Reading a nanobody interface on a DUF5625 family protein, one substitution at a time

The target is a DUF5625 family protein from an unclassified Methylobacterium; the sequence shown may be one domain of it. The binder is a nanobody, a single antibody domain with three binding loops, CDR1 to CDR3. Both are numbered sequentially along the chain shown.

Target sequence: MKRRTLPIYIVLLGALACANAPTNAAEFDSKEVPFQAGIKSSQAEFILDVWNKARHSFYINLYFNAGSRDDPDRNKDRDRVRKIAGHGGYNIITKRRIDNGLTIPVRLTIVRLNGKDDELILDKVYDDPIGDGFTERYYAKLIVRYSLEPGIYKARIEALKDLPSLQTVPVQFDVHVAYDRS
Starting nanobody: QVQLQESGGGLVQAGDSLRLSCAASGRGFYIDGMGWFRQAPGKEREFVAASDYENEYADSVKGRFTISRNNAKNTVYLQMNSLKPEDTAVYYCVAVAYRLGGRYTPETAILYWGQGTQVTVSS

Modelled complex:
């Protein structure tokens, strides 16, 4: 057992989101699994059940303390994680380029599952995923947007570099998809 | 809607200091970056300072002005030291806001502007 990451990983696995699926119809298909992004050769994966052709956005989500918005410790942790995640665009106020934060190289592999003859769809290194959006719980780095045809897929991510500053940050490997509502 | 309330402007002499404040409020919004612009008579509105990923300053105020922020109160401050007559302007607060929920991206950002506070620096 390496480091103190096992307790965090076990807690996240024990809280599998599928057991608590929301009652509201979701227009977006999403998956999220724990990922030790700062430990070289660490991997994570999930299964995608694609019903209709859709563009899938693959992310790594860097989580910060989930405390109250008034909590100074939560805000300090958020600011720390924000700097690690960076932003791939321009500051809306100043129009200056924002620093993209920590370079987190990953390999993304997507395989279509066809029973005995799986098909390689994507196998690519992404040297510097770009900060792209956030929520009140995490800052996201976009790996790629990729269109998938209907089918069953396995998506796998691999960390390519030891990154000590990231090892203190809970990370999830994530995908979002928007289906056409017309 | 987000409302911005500026305060702290006034009339001072060259070399004096002032501290501007701007509090942002609005149910249902997350307030992200905040900053200051100014507009002198007969001139275009110009950038002064912003607090976002990093604190950023216009070259004309670097070393004299300091931006700071209280995130819990959604309040930004501008400490203005060594004021010069050239700093005379209406100072406007700006905030980047998002409607709560979902994912916050540049495409969903909304800019809000304050009404401005007058700063006058006499020689």
């Amino acid at each position: 057992m390496k480091r103190r990451t096992l307790p965090i990983y076990i807690v996240l696995l024990g809280a599998l989101a599928c057991a608590n699926a929301p009652t509201n119809a979701a227009e977006f298909d999403s998956k999220e699994v724990p990922f030790q992004a700062g430990i070289k050769s660490s991997q994570a994966e999930f299964i995608l059940d694609v019903w209709n052709k859709a563009r899938h956005s693959f992310y790594i989500n860097l989580y910060f303390n989930a405390g109250s918005r008034d909590d100074p410790d939560r805000n300090k942790d958020r600011d720390r994680v924000r700097k690690i995640a960076g932003h791939g665009g321009y500051n809306i106020i100043t129009k200056r380029r924002i620093d993209n934060g920590l370079t987190i190289p990953v390999r993304l592999t997507i395989v279509r599952l066809n029973g005995k003859d799986d098909e390689l769809i994507l196998d690519k290194v992404y040297d510097d995923p770009i900060g792209d959006g956030f929520t009140e719980r995490y800052y996201a780095k976009l790996i790629v947007r990729y269109s998938l045809e209907p089918g069953i897929y396995k998506a796998r991510i691999e960390a390519l570099k030891d990154l000590p500053s990231l090892q203190t940050v809970p990370v999830q490997f994530d995908v979002h998809v928007a289906y056409d509502r017309s | 809607q987000v409302q911005l309330q500026e305060s702290g402007g006034g009339l001072v002499q060259a070399g004096d200091s002032l501290r501007l404040s701007c509090a942002a409020s609005g149910r249902g919004f997350y307030i992200d970056g905040m900053g200051w612009f100014r507009q002198a008579p007969g001139k275009e509105r110009e950038f002064v300072a912003a607090s976002d990923y990093e604190n950023e300053y216009a070259d004309s105020v670097k070393g004299r002005f300091t931006i700071s922020r209280n995130n819990a109160k959604n309040t930004v401050y501008l400490q203005m030291n060594s004021l010069k007559p050239e700093d005379t302007a209406v100072y406007y607060c700006v905030a980047v806001a998002y409607r709560l929920g979902g994912r916050y991206t540049p495409e969903t950002a909304i800019l809000y502007w304050g009404q401005g506070t007058q700063v006058t620096v006499s020689s």

Every structure here is a computed model, and each substitution's effect is inferred from how a structure predictor scores the interface, not from a measurement.

The modelled site mixes charge with greasy and aromatic surface. On the target, Arg78 and Arg82 lie on a helix, Ile92, Ile93 and Thr94 on a loop, and Phe134 on a strand. In the starting nanobody, Asp32 and Asp52 both form salt bridges with Arg82, and Tyr30 hydrogen-bonds to Arg78. Phe37, Val94 and Val96 lie against Ile93, while Tyr30, Tyr98 and Tyr104 meet Phe134. This is the first reference; each design below changes the reference of its moment.

What happens with leucine in place of Glu56 in CDR2 and phenylalanine in place of Tyr104 in CDR3?

Result: The pair is predicted to weaken binding, and the reference stays. Glu56 pairs with the target's Arg96 and lies against Thr94; Leu56 only grazes Asn91 and Thr94. Phe104 keeps the backbone hydrogen bond to Phe134 but loses the one Tyr104 makes to Glu136. Probably the lost polar partners matter, though the two substitutions cannot be separated.

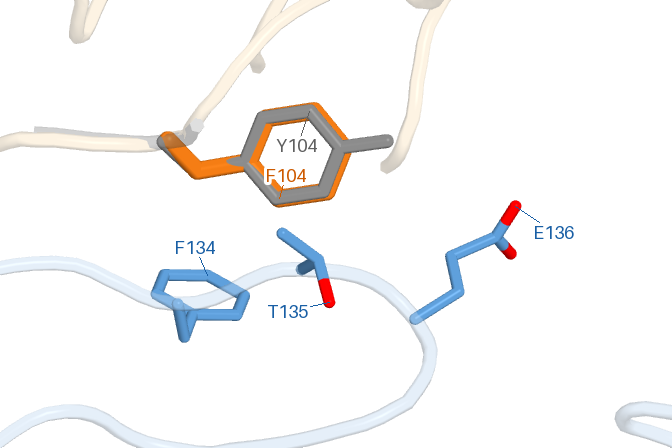
Phenylalanine in place of Tyr104, with the old side chain gray, the new one orange and the target's Phe134, Thr135 and Glu136 blue. These views use one predicted model apiece and draw its polar contacts as dashes; the discussion ignores those that don't recur across predictions.

What does tyrosine in place of Asp32, in CDR1, do?

Result: Predicted affinity is lower, so the reference is unchanged. Tyr32 rests against the target's Phe134, but the salt bridge to Arg82 is gone, and Asp52 loses its own bridge to that arginine too. Glu56 gains a hydrogen bond to Thr94. A likely reason is that the positive Arg82 is left without a negative partner.

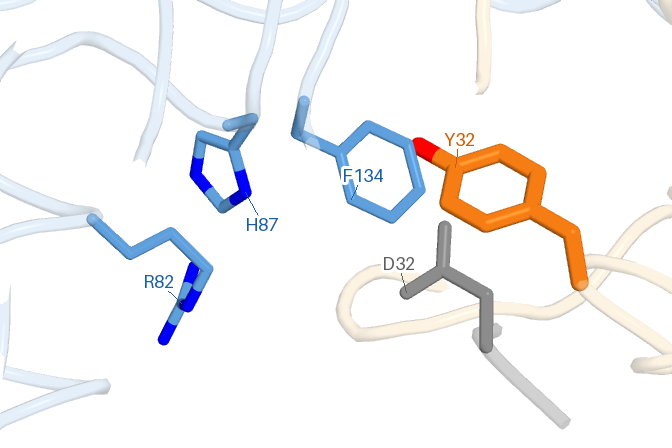
Tyrosine in place of Asp32, shown with the target's Arg82, His87 and Phe134.

Can serine stand in place of Gly35, at the end of CDR1?

Result: This design scores below the reference, which is kept. Both the glycine and the serine make only slight contact with the target's Ile93, so the contacts do not explain the drop. Serine is larger and more polar than glycine, and this spot may tolerate neither change.

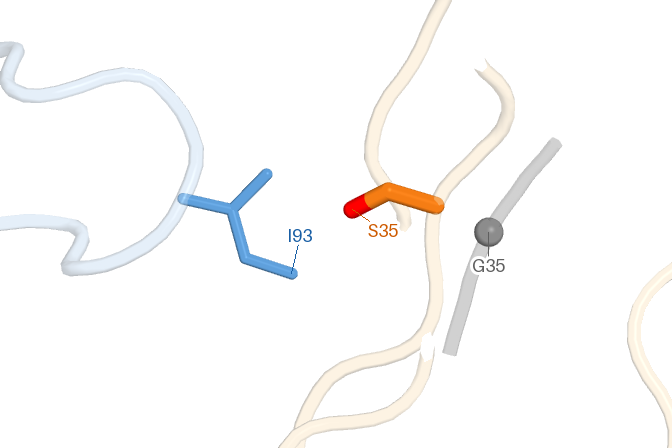
Serine in place of Gly35, shown with the target's Ile93.

How does proline fare in place of Tyr30, in CDR1?

Result: It is strongly disfavored by the calculation, and Tyr30 stays. In the reference, Tyr30 hydrogen-bonds to the target's Arg78 and lies against Phe134. The model does not place Pro30 reliably, so its contacts cannot be read. Proline has neither an aromatic ring nor a hydroxyl, which may be why it is a poor replacement.

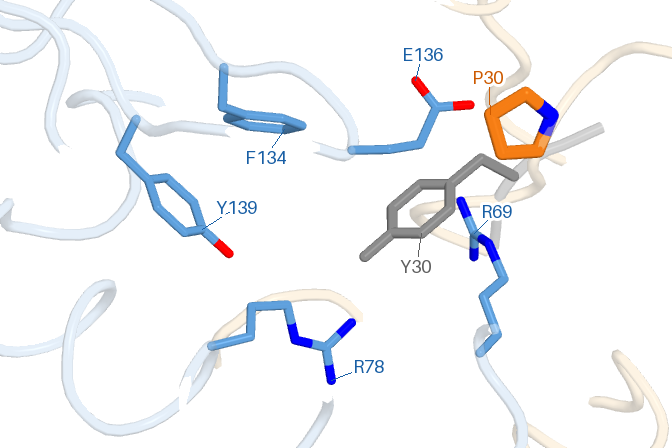
Proline in place of Tyr30, shown with the target's Arg69, Arg78, Phe134, Glu136 and Tyr139.

And proline in place of Gly35?

Result: The design is predicted to bind more weakly, and the reference holds. Pro35 does lie against the target's Ile93, but the binder's Val94 loses its contact with that same residue. Asp32 gains contact with Phe134, and Asn74 a hydrogen bond to Arg69. As with serine, the added bulk may be what this position resists.

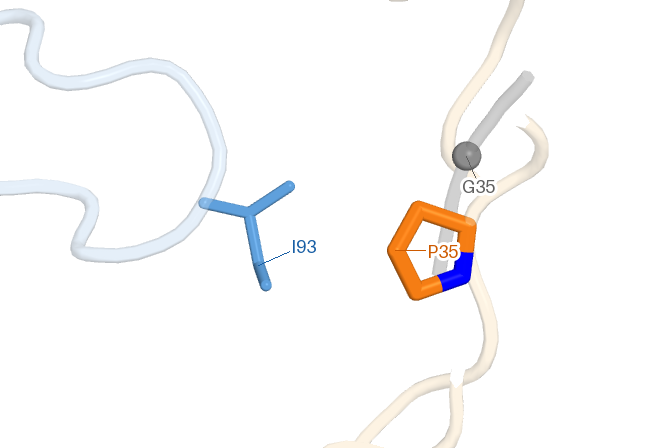
Proline in place of Gly35, shown with the target's Ile93.

Does aspartate work in place of Tyr30?

Result: Binding is predicted to weaken, so Tyr30 remains. A negative charge near the target's Arg78 might sound attractive, yet the model gives Asp30 no dependable position. Like proline, aspartate lacks the aromatic ring that Tyr30 sets against Phe134, and that shared loss is a plausible cause.

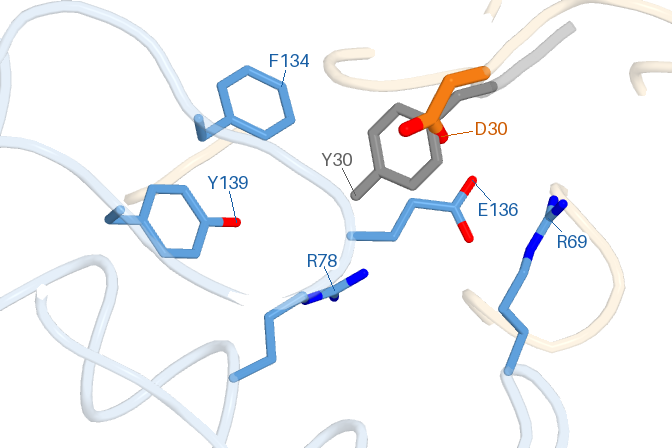
Aspartate in place of Tyr30, laid onto the earlier design's pose, with the target's Arg69, Arg78, Phe134, Glu136 and Tyr139.

What follows from lysine in place of Gly33, in CDR1?

Result: The calculation disfavors it, and the reference carries on. Gly33 makes only slight contact with the target's Ile93, whereas Lys33 lies against both Asn91 and Ile93. Phe47 also gains contact with Ile93, and Arg103 with His176. More contact does not help here, perhaps because the lysine's charge sits beside a nonpolar isoleucine with no acidic partner.

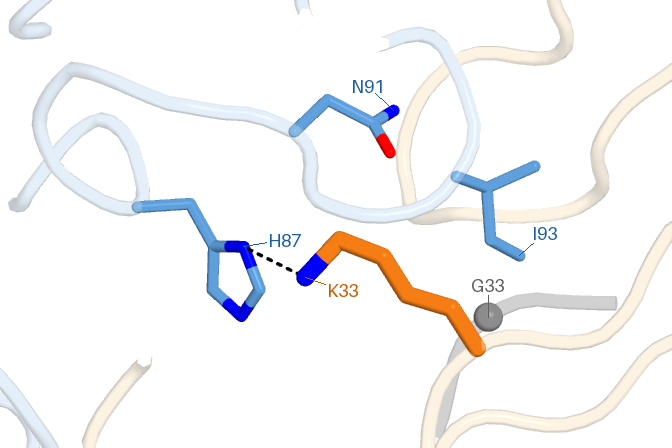
Lysine in place of Gly33, shown with the target's His87, Asn91 and Ile93.

What if leucine takes the place of both Asp32 in CDR1 and Ala50 in CDR2?

Result: Predicted affinity is much lower, and neither substitution is kept. Asp32 holds the salt bridge to the target's Arg82, while Ala50 lightly touches Ile93 and Thr94. Neither leucine is modelled with confidence. Leucine cannot pair with an arginine's charge, which probably contributes, but the design does not show how much each substitution costs.

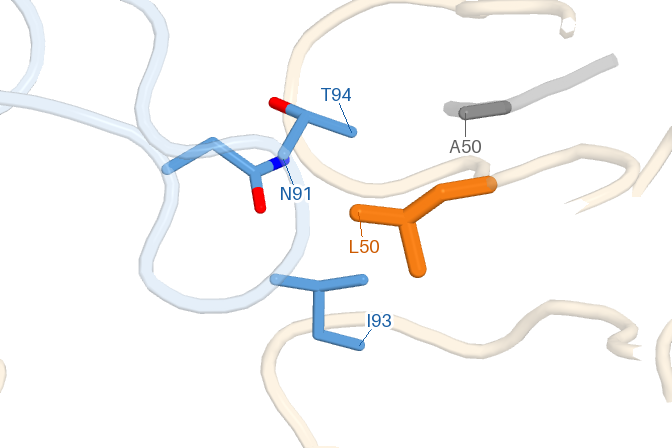
Leucine in place of Ala50, shown with the target's Asn91, Ile93 and Thr94.

What do two tyrosines do in CDR3, in place of Arg103 and Pro106?

Result: The pair is predicted to strengthen binding and becomes the new reference. Arg103 lies against the target's Tyr59 and hydrogen-bonds to Tyr138. Tyr103 reaches Tyr59, Gly133, Phe134, Tyr138, Ala140 and His176, with hydrogen bonds to Asp132 and the backbone of Gly133. Tyr106 rests against His87, which Pro106 only grazes. Aromatic rings with a hydroxyl seem to suit this mixed surface, though credit belongs to the pair.

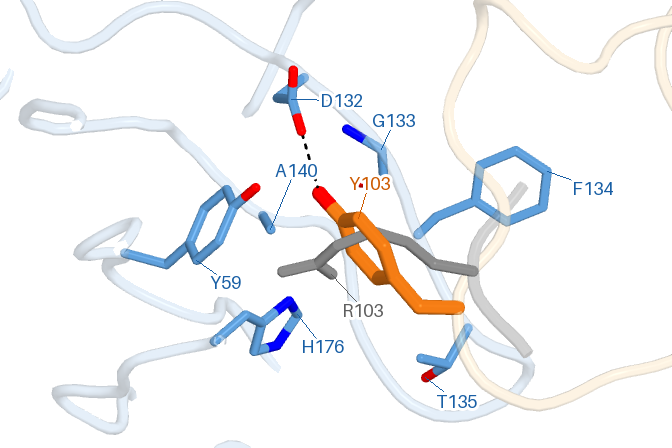
Tyrosine in place of Arg103, shown with the target's Tyr59, Asp132, Gly133, Phe134, Thr135, Ala140 and His176.

Within that CDR3, what do aspartate in place of Tyr103 and methionine in place of Thr105 do?

Result: This design scores far below the reference, so both are dropped. Tyr103 has the broad set of contacts just described; Thr105 only brushes the target's Asp132 and Gly133. Neither new side chain has a trustworthy modelled position. Aspartate brings a negative charge close to the negative Asp132 and has no ring, a likely handicap, but methionine's share is unknown.

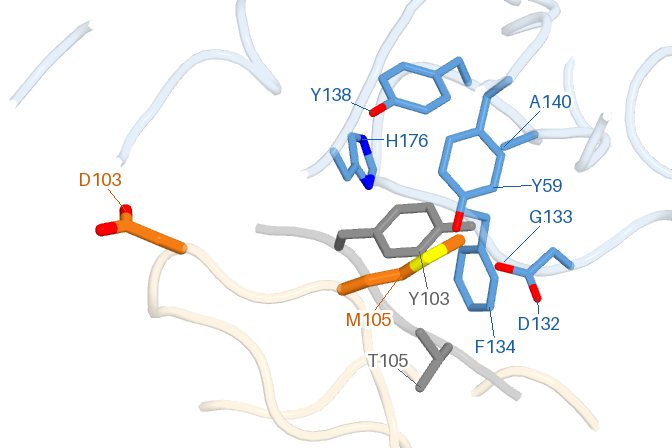
Aspartate in place of Tyr103 and methionine in place of Thr105, laid onto the earlier design's pose, with the target's Tyr59, Asp132, Gly133, Phe134, Tyr138, Ala140 and His176.

How do methionine in place of Asp32 and phenylalanine in place of Tyr106 fare together?

Result: They are predicted to bind much more weakly, and the reference stands. Met32 lies against the target's His87 and Phe134 but gives up the salt bridge to Arg82. Phe106 touches His87, Tyr90, Ile92, Gly131 and Asp132, with a backbone hydrogen bond to Asp132. The binder shifts, and Asp52 loses its hydrogen bond to Asn91. The uncharged residue at 32 may be costly, but the effects are not separated.

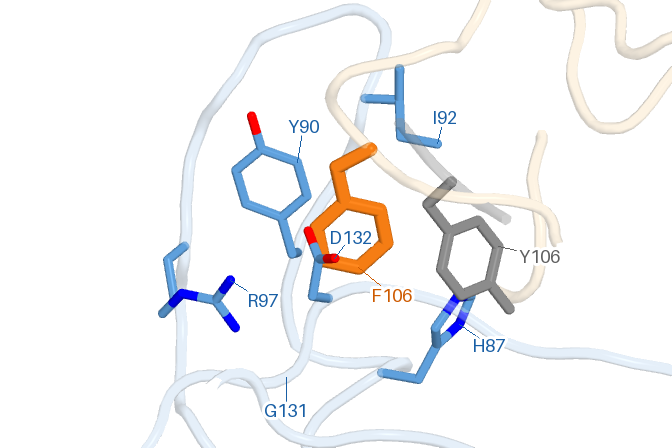
Phenylalanine in place of Tyr106, with the old binder laid onto the new pose and the target's His87, Tyr90, Ile92, Arg97, Gly131 and Asp132.

What about lysine in place of Tyr98 and phenylalanine in place of Tyr103, both in CDR3?

Result: The pair is predicted to weaken binding and is not carried forward. Lys98 still lies against the target's Phe134. Phe103 keeps contact with Tyr59, Gly133, Tyr138 and His176, but without a hydroxyl it cannot make Tyr103's hydrogen bonds to Asp132 and the Gly133 backbone. That loss may matter, yet the pose also moves and Tyr30 leaves Phe134, so blame stays shared.

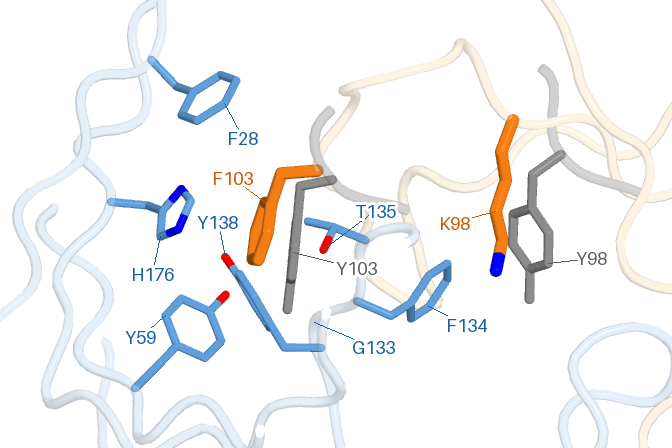
Phenylalanine in place of Tyr103 and lysine in place of Tyr98, shown with the target's Phe28, Tyr59, Gly133, Phe134, Thr135, Tyr138 and His176.

Is the hydroxyl of Tyr53, in CDR2, needed, or will phenylalanine do?

Result: Phenylalanine is favored by the calculation and joins the reference. Tyr53 touches the target's Arg82, Gly86, His87 and Ile98; Phe53 is listed against Arg82 alone, while Tyr106 gains contact with Gly131. The contacts do not account for the gain. Tyr53 makes no listed hydrogen bond, so its hydroxyl may simply be dispensable.

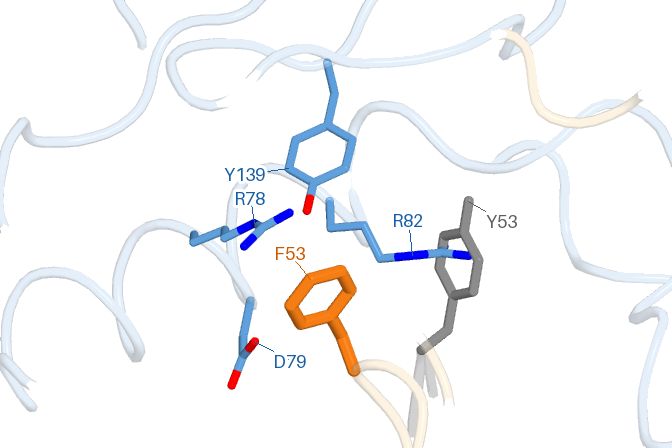
Phenylalanine in place of Tyr53, with the old binder laid onto the new pose and the target's Arg78, Asp79, Arg82 and Tyr139.

What does tyrosine do in place of Asp52, in CDR2?

Result: Predicted affinity is higher, and Tyr52 enters the reference. Asp52 forms a salt bridge with the target's Arg82; Tyr52 lies against Asn91 and Ile93 instead, and Glu56 gains a hydrogen bond to Asn91. Asp32 still pairs with Arg82, so one acidic partner may be enough, freeing this position for an aromatic ring.

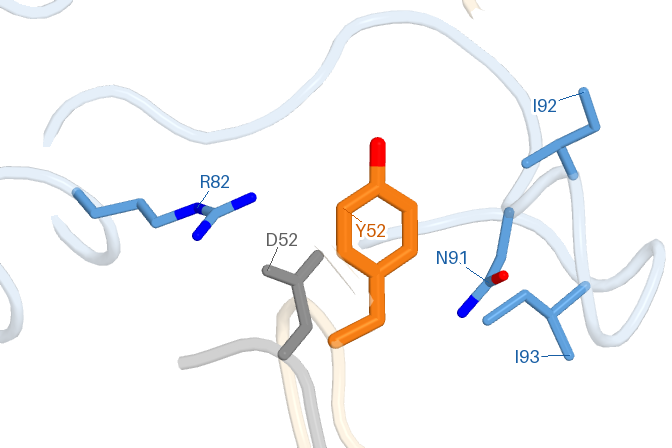
Tyrosine in place of Asp52, shown with the target's Arg82, Asn91, Ile92 and Ile93.

Does aspartate in place of Asn55, also in CDR2, matter?

Result: It scores level with the reference, which is left as it is. Neither Asn55 nor Asp55 has a steady contact with the target. With nothing nearby to engage, the added charge apparently has little to act on.

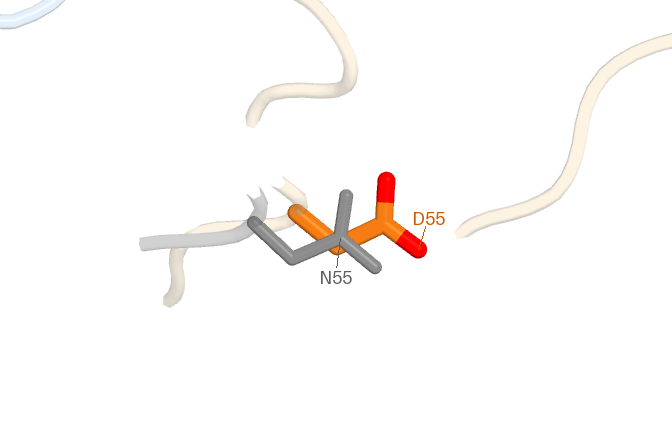
Aspartate in place of Asn55, where no target residue is close enough to be drawn.

Will arginine serve in place of Tyr98, in CDR3?

Result: It is predicted to bind far more weakly, and Tyr98 is retained. Arg98 still lies against the target's Phe134 and even hydrogen-bonds to the backbone of Thr135. The pose shifts, however: Tyr30 leaves Phe134, Phe47 leaves Ile93, and Asp32 loses its salt bridge to Arg82. A charged chain is probably a poor substitute for an aromatic ring beside Phe134.

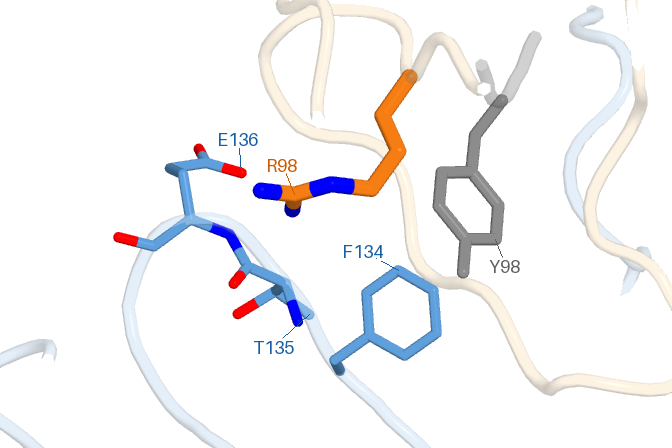
Arginine in place of Tyr98, shown with the target's Phe134, Thr135 and Glu136.

What if proline returns in place of Tyr106?

Result: The design falls far below the reference, so Tyr106 stays. Tyr106 now lies against the target's His87, Gly131, Asp132, Gly133 and Phe134 and shares a backbone hydrogen bond with Asp132. Pro106 only skims Asp132. It lacks the aromatic ring, a likely cause, and this design isolates the value of Tyr106 in the current binder.

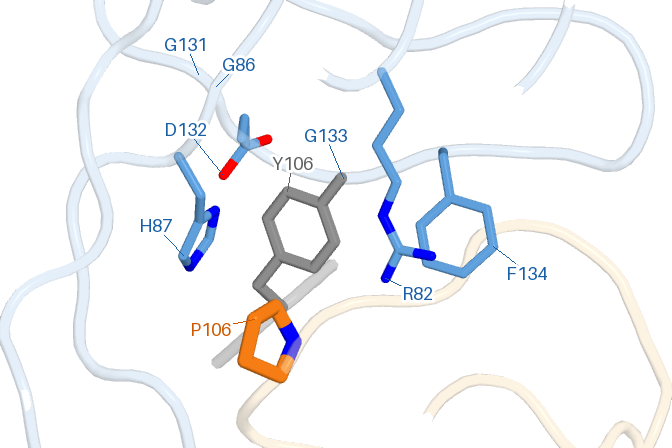
Proline in place of Tyr106, shown with the target's Arg82, Gly86, His87, Gly131, Asp132, Gly133 and Phe134.

Can glutamate, which keeps the charge, stand in place of Asp32?

Result: Binding is predicted to be weaker, and Asp32 is kept. Glu32 retains both the salt bridge to the target's Arg82 and the contact with Phe134, and Tyr30 gains contact with Arg69. The contacts do not explain the loss; the longer side chain may fit less well.

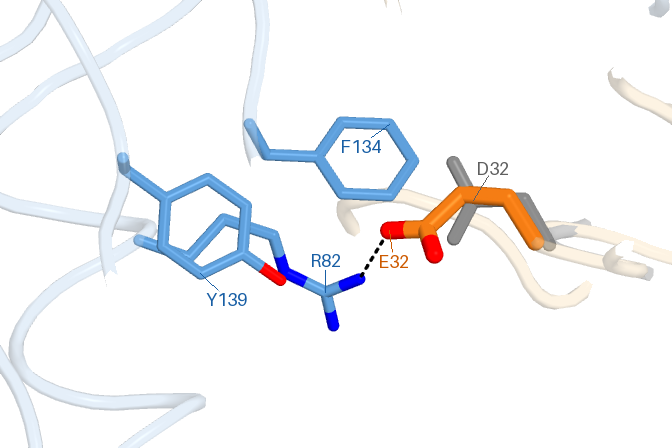
Glutamate in place of Asp32, shown with the target's Arg82, Phe134 and Tyr139.

The overall best is therefore the reference with Tyr52, Phe53, Tyr103 and Tyr106, predicted to bind far more tightly than the starting nanobody.

Final nanobody: QVQLQESGGGLVQAGDSLRLSCAASGRGFYIDGMGWFRQAPGKEREFVAASYFENEYADSVKGRFTISRNNAKNTVYLQMNSLKPEDTAVYYCVAVAYRLGGYYTYETAILYWGQGTQVTVSS

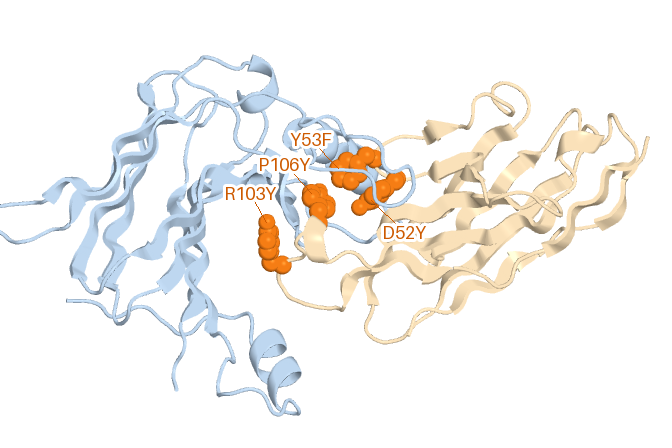
The whole final complex, with the target pale blue, the binder pale orange and the side chains that differ from the start as orange spheres.

What does this target want from a binder? The predictions favor one well-placed acid and many aromatic rings. Position 32 should be aspartate, facing the target's Arg82: glutamate and tyrosine each score lower alone, and leucine and methionine fail in combinations. Positions 30 and 98 favor tyrosine near Phe134; proline or aspartate at 30, and arginine at 98, are disfavored. In CDR3, Tyr106 is well supported against proline, while phenylalanine there is untested alone. Tyr103 looks valuable for its broad contacts and hydrogen bonds, but each test of it came with another substitution. In CDR2, tyrosine at 52, near Asn91 and Ile93, and phenylalanine at 53, near Arg82, are favored. Glycine is the safer choice at 33 and 35, where every replacement tried scores lower. Glu56 and Tyr104 are best kept, with the caution that they were changed only together. Position 55 appears indifferent to the one change tried. Above all, the predictions advise against judging by contact alone: Lys33 and Arg98 both gain contacts of their own and still score lower.